# Mutating a nanobody against a SnoaL-like domain protein

A tryptophan on a strand is the landmark of this site on a bacterial SnoaL-like domain protein, a surface that mixes hydrophobic patches with charged side chains. Every structure and every effect on binding described here is computed, not measured.

Target: MSQKLQNAQNLYLEGIRDGNIEVVKKYTGERYTQHSTGVEDGPEGFMAFFKGFLERTNSRDIQVIRAIEDGRYVFVHVYQDIDNGTAKWVTTDLFDTDSDDKIVEHWDVIAAYQEPEDTASGNDMILGNFELKDLDKTEENKALIRNLLVEVFQNGHLDALDKYVSSEKYIQHNPHLPDGIEALREFLSSHDLSYDFVFNVIGQGDHVVSYSKATYEGQEMAVFDIFRIENGKIVEQWDNMEPIPPRTEWANTGKF

Starting nanobody: QVQLVETGGGLVQPGGSLRLSCTASGYKIRFWNMNWVRQAPGKGLEWLSGIAGLSDVTYYVDSVKGRFTISRDNAKNTLYLQMNSLQPDDTAVYFCARAYTFIPNDGPYDYWGQGTQVTVSS

This is the structural model for those sequences.
Amino acid sequence: MSQKLQNAQNLYLEGIRDGNIEVVKKYTGERYTQHSTGVEDGPEGFMAFFKGFLERTNSRDIQVIRAIEDGRYVFVHVYQDIDNGTAKWVTTDLFDTDSDDKIVEHWDVIAAYQEPEDTASGNDMILGNFELKDLDKTEENKALIRNLLVEVFQNGHLDALDKYVSSEKYIQHNPHLPDGIEALREFLSSHDLSYDFVFNVIGQGDHVVSYSKATYEGQEMAVFDIFRIENGKIVEQWDNMEPIPPRTEWANTGKF
Amino acid sequence: QVQLVETGGGLVQPGGSLRLSCTASGYKIRFWNMNWVRQAPGKGLEWLSGIAGLSDVTYYVDSVKGRFTISRDNAKNTLYLQMNSLQPDDTAVYFCARAYTFIPNDGPYDYWGQGTQVTVSS
């Protein structure tokens, strides 16, 4: 486990789960730029926000389910159970680091956890295949995803979907969609969803993560997508999305 | 521009029922975490229930589980709280509130309604 991955995990586990919020000063560098719109920049913004959270909660079960590292970036996919099931949610978090592996910038998306029995596919929103394979194919897989996002999600060329997504296996973890390429095609053709821009794409082997701005039925959204690739085709996908509030409500420079 | 308006409060006998409504304008409640919060006379705010954006996942404080049901009608842009088996200690002003991030307990909330009074007495 790399130092930057340890620092990102410990920020959540020591800082939030265990309530030692001052450790944010230990794990962050000369800056800490925050893109969670309700949280001010810097270690002081982190502490001010989470002091209230710690006062309101008695139990915080926080689990990092998977992580991806690509150069200076760390992505974590996190499950949280607050107050023994009172609230459950999924976070997707991207961290940028400096040359000392200190965190200097953070982006996130937070959404409610939906139990597998209530999802369209029966799949868990966060579990699935997380073993990293094909480490020598990282850049190839990242290029595949960049092309998918531009051609299909930004430009609406649904007829190109077969170039990117496996017709034999497509495991869907979005709680509103069933498995399979045809369910994805039908969703994209019947809903008003377009990606406005792709902010970042990171990868490690057969896993690629993207962070994008989208417009979904008139609502601006921040979206993380996680893809698993086999033999040049996408075979498994997770996502997480939340609405972006108006700029007048941001405590910082916004989701991007 | 964002406005939340609560209705449906009133006087009710112990054991009775009320349905509160909260009509939103200026945004689509489908995408946002929505909550019911109350303030009893001389007390602080108490979070009661939430419903998550983009889904129908609901949350309740233990004291109202089984008695209160949160729901929404996205076509009418309206949030509801069905309150059954009401008791005198449910007497309060009830507010709907939009959560800016998903924290189902006590905020932070970015918009609030003006509230509707619920009084439970014999």

Numbering is sequential along each chain. Each variant is made from, and compared with, the working design, the best so far.

## N to L at position 105

Binder N105 in CDR3 only grazes target R56 and D83. What does leucine do here?

Prediction: The variant is superior by the score and becomes the working design. L105 rests against target T86, suggesting that a medium-sized nonpolar side chain fits better than an amide.

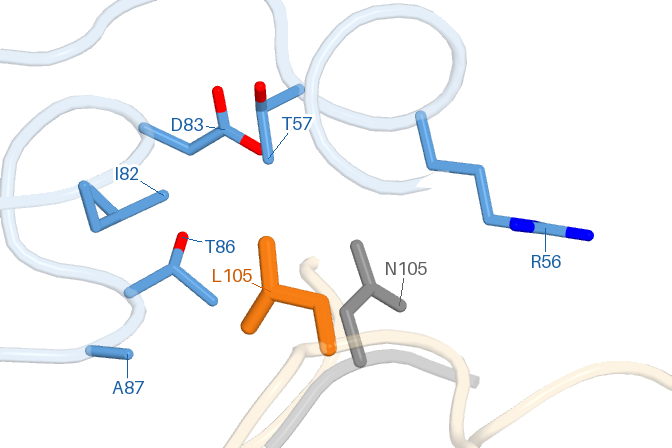
N to L at position 105, old side chain gray and new orange, with target R56, D83 and T86 in blue. In every panel, a dashed line is a polar contact in that particular model; the text goes by what most predictions agree on, which may be fewer bonds.

## S to G at position 55, Y to H at 59, D to P at 106, Y to N at 111

In CDR2, S55 brushes target A112, Q114 and H176, and Y59 contacts target A87. In CDR3, D106 forms a salt bridge with target R56, and Y111 hydrogen-bonds to target E249. How do the four mutations fare?

Prediction: They are far inferior by the score and are dropped. No reliable pose emerges, so contacts cannot explain the result.

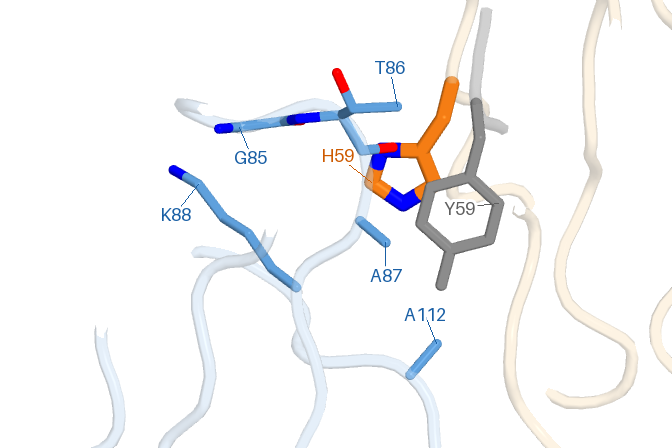
Y to H at position 59, with target T86, A87 and K88.

## A to F at position 52

Binder A52 in CDR2 just reaches target A112. What happens with an aromatic ring?

Prediction: By the score, the variant is far inferior, so alanine stays. F52 contacts target W89 and A112, but its bulk may strain the fit.

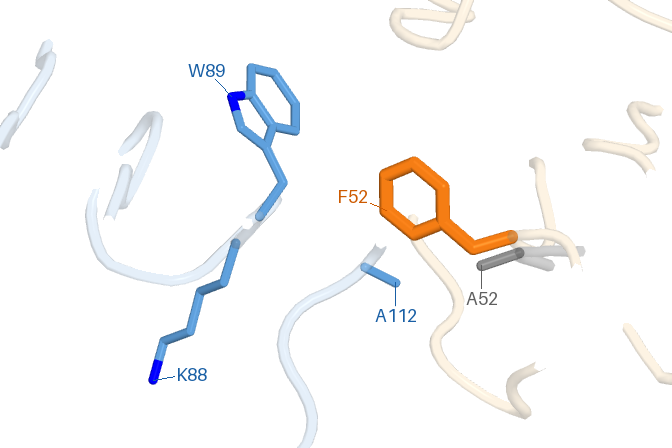
A to F at position 52, with target K88, W89 and A112.

## Y to F at position 100

Binder Y100 in CDR3 lies against target T37 and G38. Does its hydroxyl matter?

Prediction: The two designs are about level, and tyrosine stays. F100 still meets target G38, so the hydroxyl seems to add little.

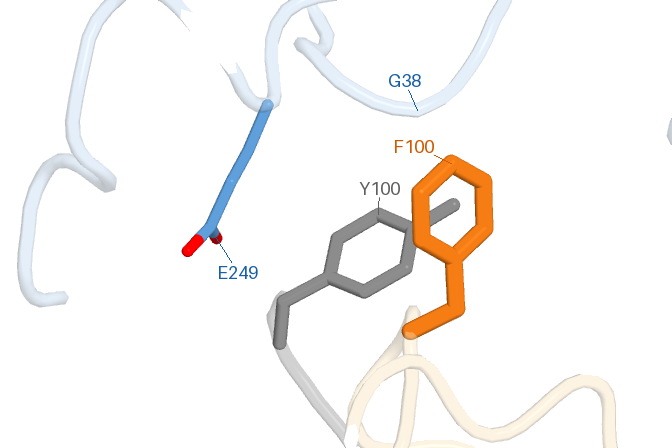
Y to F at position 100, the old binder overlaid on the new pose, with target G38 and E249.

## L to Q at position 54

Binder L54 in CDR2 touches target M241, and its backbone hydrogen-bonds to target H176. How does glutamine compare?

Prediction: Glutamine is inferior by the score and is not kept. The backbone bond survives but the M241 contact goes, probably because methionine favors a nonpolar neighbor.

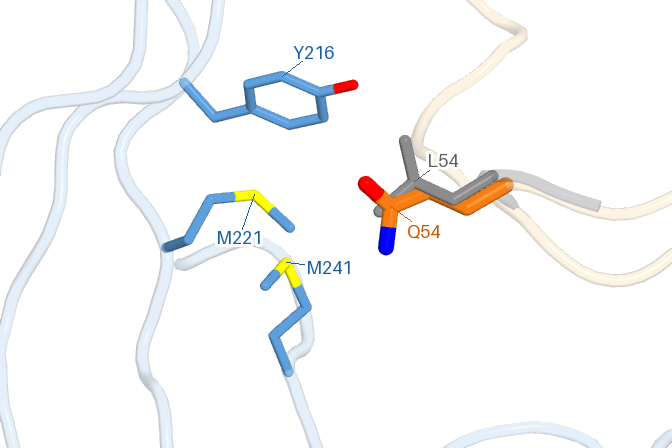
L to Q at position 54, with target Y216, M221 and M241.

## T to R at position 101

Binder T101 in CDR3 skims target G38. What does a long, positive side chain change?

Prediction: The variant is superior by the score and is carried forward. R101 forms salt bridges with target D108 and E242, hydrogen-bonds to target S36 and contacts target I110. These gains likely outweigh the nearby positive charge of target K255 and binder I103's lost contact with target W89.

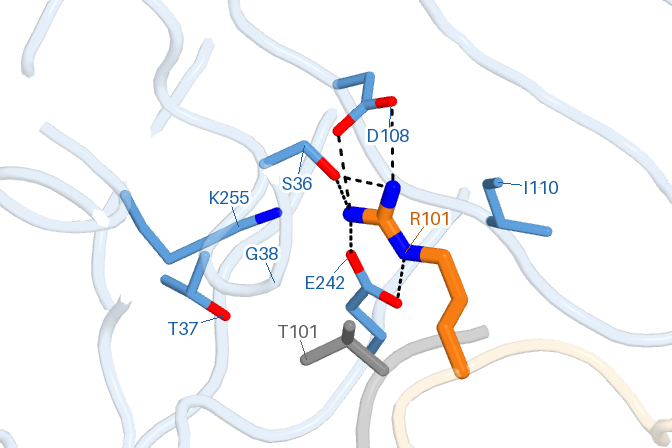
T to R at position 101, with target S36, D108, E242 and K255.

## K to A at position 28

Binder K28 in CDR1 hydrogen-bonds to the backbone of target E217. What follows from shortening it?

Prediction: The score is essentially unchanged, and lysine remains. A28 makes no lasting contact, suggesting the bond is worth little.

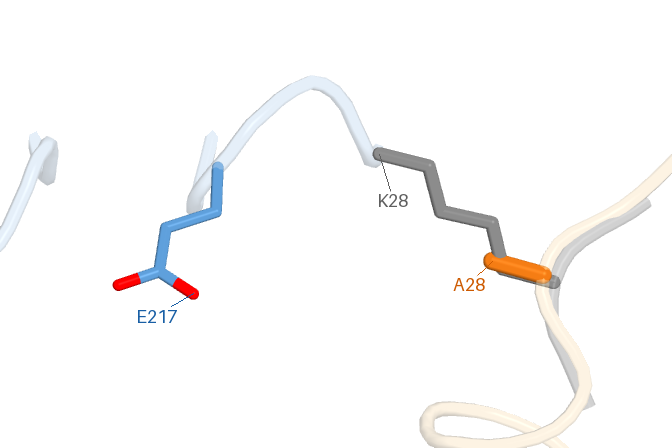
K to A at position 28, with target E217.

## R to I at position 30, F to L at 31, R to S at 98, Y to W at 100

In CDR1, R30 pairs with target E217, and F31 lies against target Y216, Q219, M221 and P243. In CDR3, R98 pairs with target E249, and Y100 contacts target S36, T37, G38 and F49. What is the combined effect?

Prediction: This set is far inferior by the score and is discarded. The pose shifts, both salt bridges vanish, L31 loses target M221 and P243, and W100 lies against them instead. No one mutation can be blamed.

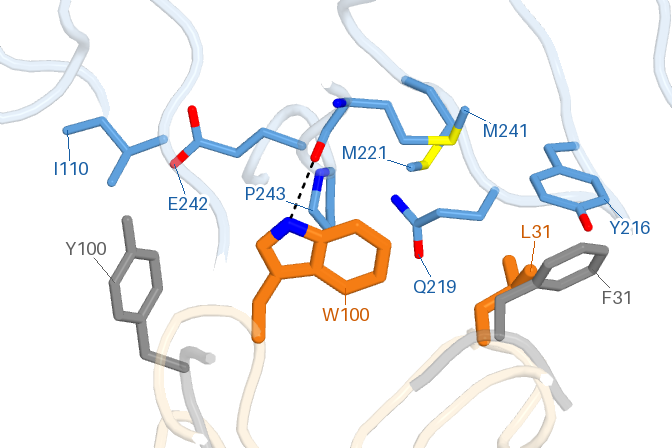
Y to W at position 100 and F to L at position 31, the old binder overlaid on the new pose, with target Y216, M221, M241 and P243.

## P to R at position 108

Binder P108 in CDR3 has no consistent target contact. Does replacing it matter?

Prediction: Arginine is superior by the score and joins the working design, though it also lacks a steady partner. Binder F102 gains target A111 and A112, and binder L105 gains target F49, while binder W32 and Y59 lose some packing. Removing proline may let the loop settle differently.

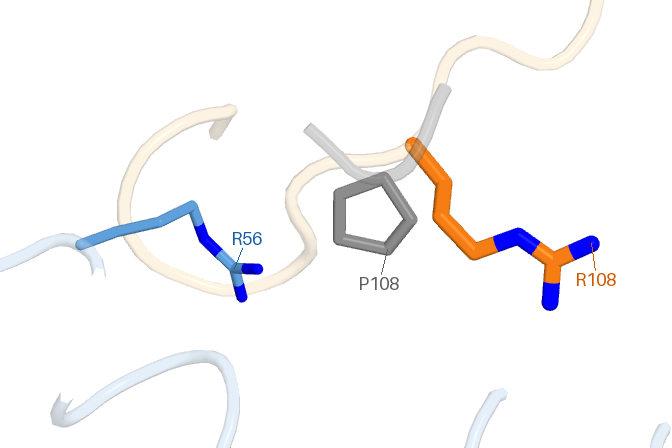
P to R at position 108, with target R56.

## K to A at position 28, with R108 present

Binder K28 still bonds to the backbone of target E217. How does alanine fare in this background?

Prediction: The result is again about even, so lysine stays. The bond disappears, as does binder F31's contact with target M221, apparently at little cost.

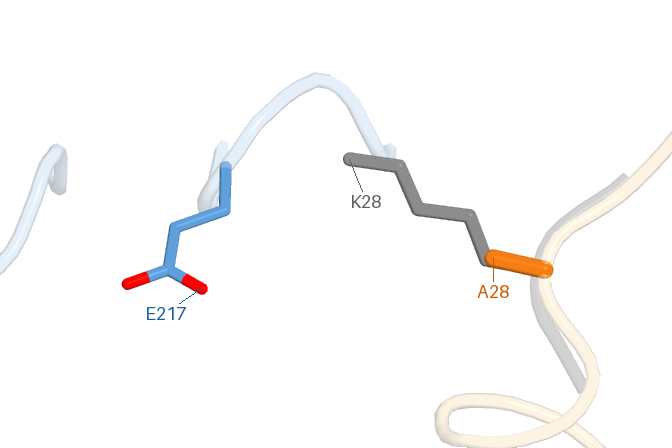
K to A at position 28, with target E217.

## L to S at position 54, Y to Q at 59, I to D at 103, D to H at 110

In CDR2, L54 contacts target H176, Y216 and M241, and Y59 meets target A87. In CDR3, I103 grazes target R56, and D110 sits near the like-charged target E249. How does this combination compare?

Prediction: It is inferior by the score, and the working design stands. D103 gains a salt bridge to target R56, Q59 bonds to the backbone of target G85 and T86, and H110 touches target E249. However, S54 keeps only its backbone bond, and binder F102 stops packing against target W89, I110 and A111. Lost nonpolar packing may outweigh the polar gains.

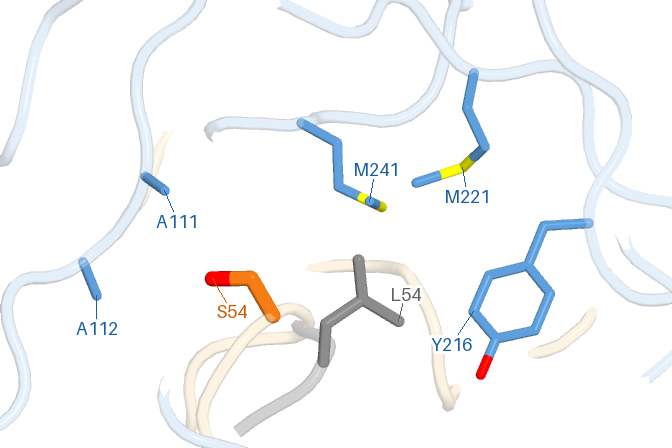
L to S at position 54, with target Y216, M221 and M241.

## R to T at position 101

Binder R101 bridges target D108 and E242 and contacts target S36 and I110. What does restoring threonine do?

Prediction: By the score, threonine is inferior, so arginine stays. T101 touches only target G38, and binder W32 loses target Q219. The missing salt bridges are a likely cost in this version of the loop.

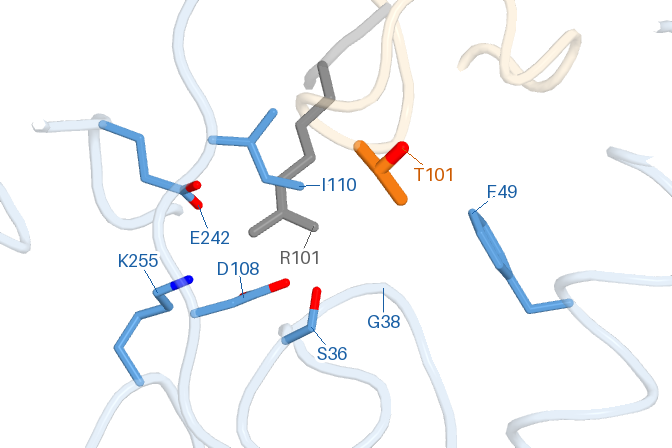
R to T at position 101, with target G38, D108 and E242.

## L to W at position 105

Binder L105 now nestles against target F49, F53 and W89, its backbone bonded to target R56. How does a larger hydrophobe do?

Prediction: Tryptophan is inferior by the score and is set aside. It keeps the backbone bond but trades those aromatic partners for target R56, T57, I82, T86 and A87. It may be too large for leucine's place.

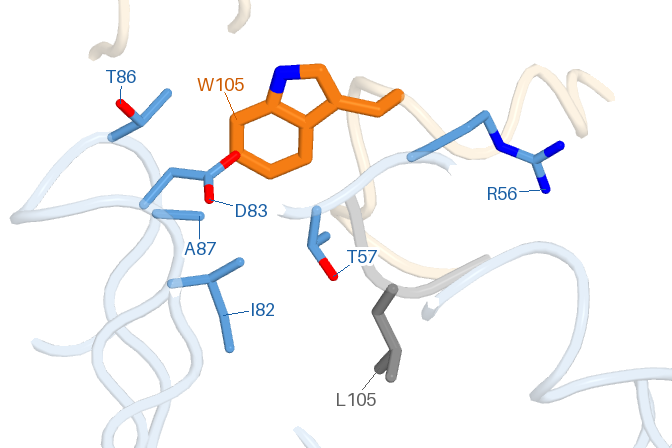
L to W at position 105, the old binder overlaid on the new pose, with target R56, T57, I82 and T86.

## Y to F at position 100, with R101 and R108 present

Binder Y100 now hydrogen-bonds to target T37 and E242 and touches target P245. Does the hydroxyl matter here?

Prediction: The designs roughly tie, and tyrosine is retained. F100 lies against target T37, G38, P245 and E249, which may offset the lost bonds.

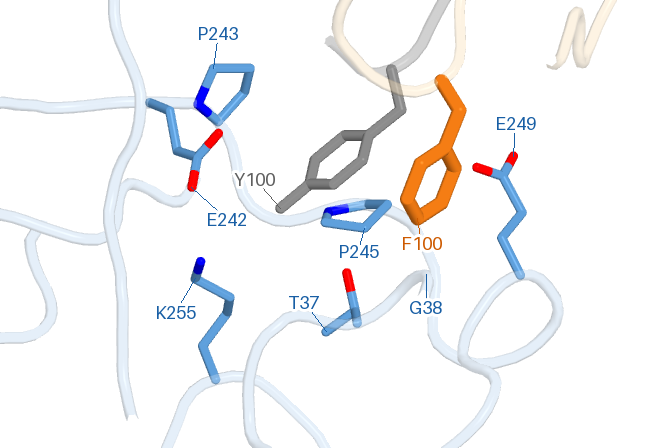
Y to F at position 100, with target T37, G38, E242 and P245.

## Y to K at position 100, R to T at 101, F to Q at 102, D to A at 110

In CDR3, Y100 bonds to target T37 and E242, and R101 bridges target D108 and E242. Binder F102 contacts target W89, I110, A111 and A112, and binder D110 lies near target E249. What happens when all four change?

Prediction: The variant is superior by the score and becomes the working design. K100 grazes target G38, T101 rests against it, and Q102 meets target E242 and P243. Binder I103 gains target F49 and W89, while binder L105 leaves target F49 and F53. A110 has no stable partner but removes a like-charge pairing.

Repacking and reduced repulsion may both help, though no single mutation earns the credit. Threonine at 101 is inferior alone, so its effect is either outweighed or altered here.

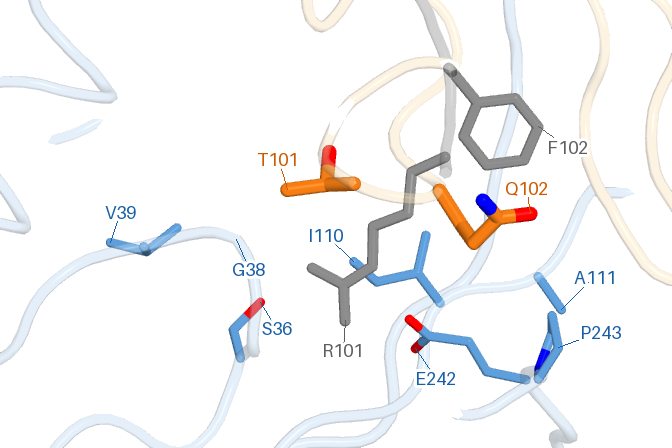
R to T at position 101 and F to Q at position 102, with target G38, I110, E242 and P243.

## What this target wants

This last variant is the best overall, far superior to the start by the score, and its predicted interface is confident. It differs from the start by carrying K100, Q102, L105, R108 and A110.

Final nanobody: QVQLVETGGGLVQPGGSLRLSCTASGYKIRFWNMNWVRQAPGKGLEWLSGIAGLSDVTYYVDSVKGRFTISRDNAKNTLYLQMNSLQPDDTAVYFCARAKTQIPLDGRYAYWGQGTQVTVSS

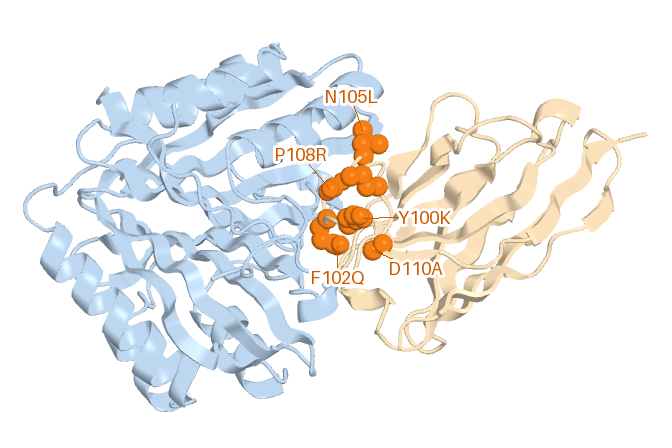
The final complex, target pale blue and binder pale orange, with side chains that differ from the start as orange spheres.

The predictions favor moderately sized nonpolar residues at binder positions 103 to 105, covering target F49, I82, A87, W89 and I110. They prefer arginine to proline at binder position 108, which finally reaches target G38 and F49, and leucine at 54, beside target Y216.

In the model, binder aromatics F31 and W32 cover the target patch around Y216 and P243. Binder R30 pairs with target E217, and binder R98 and Y111 engage target E249, though none of these is tested alone. Binder K28 and the hydroxyl at position 100 appear dispensable, while positions 100 to 102 are best judged together.

The predictions argue against bulky rings at binder positions 52 and 105, polar residues at 54, and assuming that extra contacts make a better design.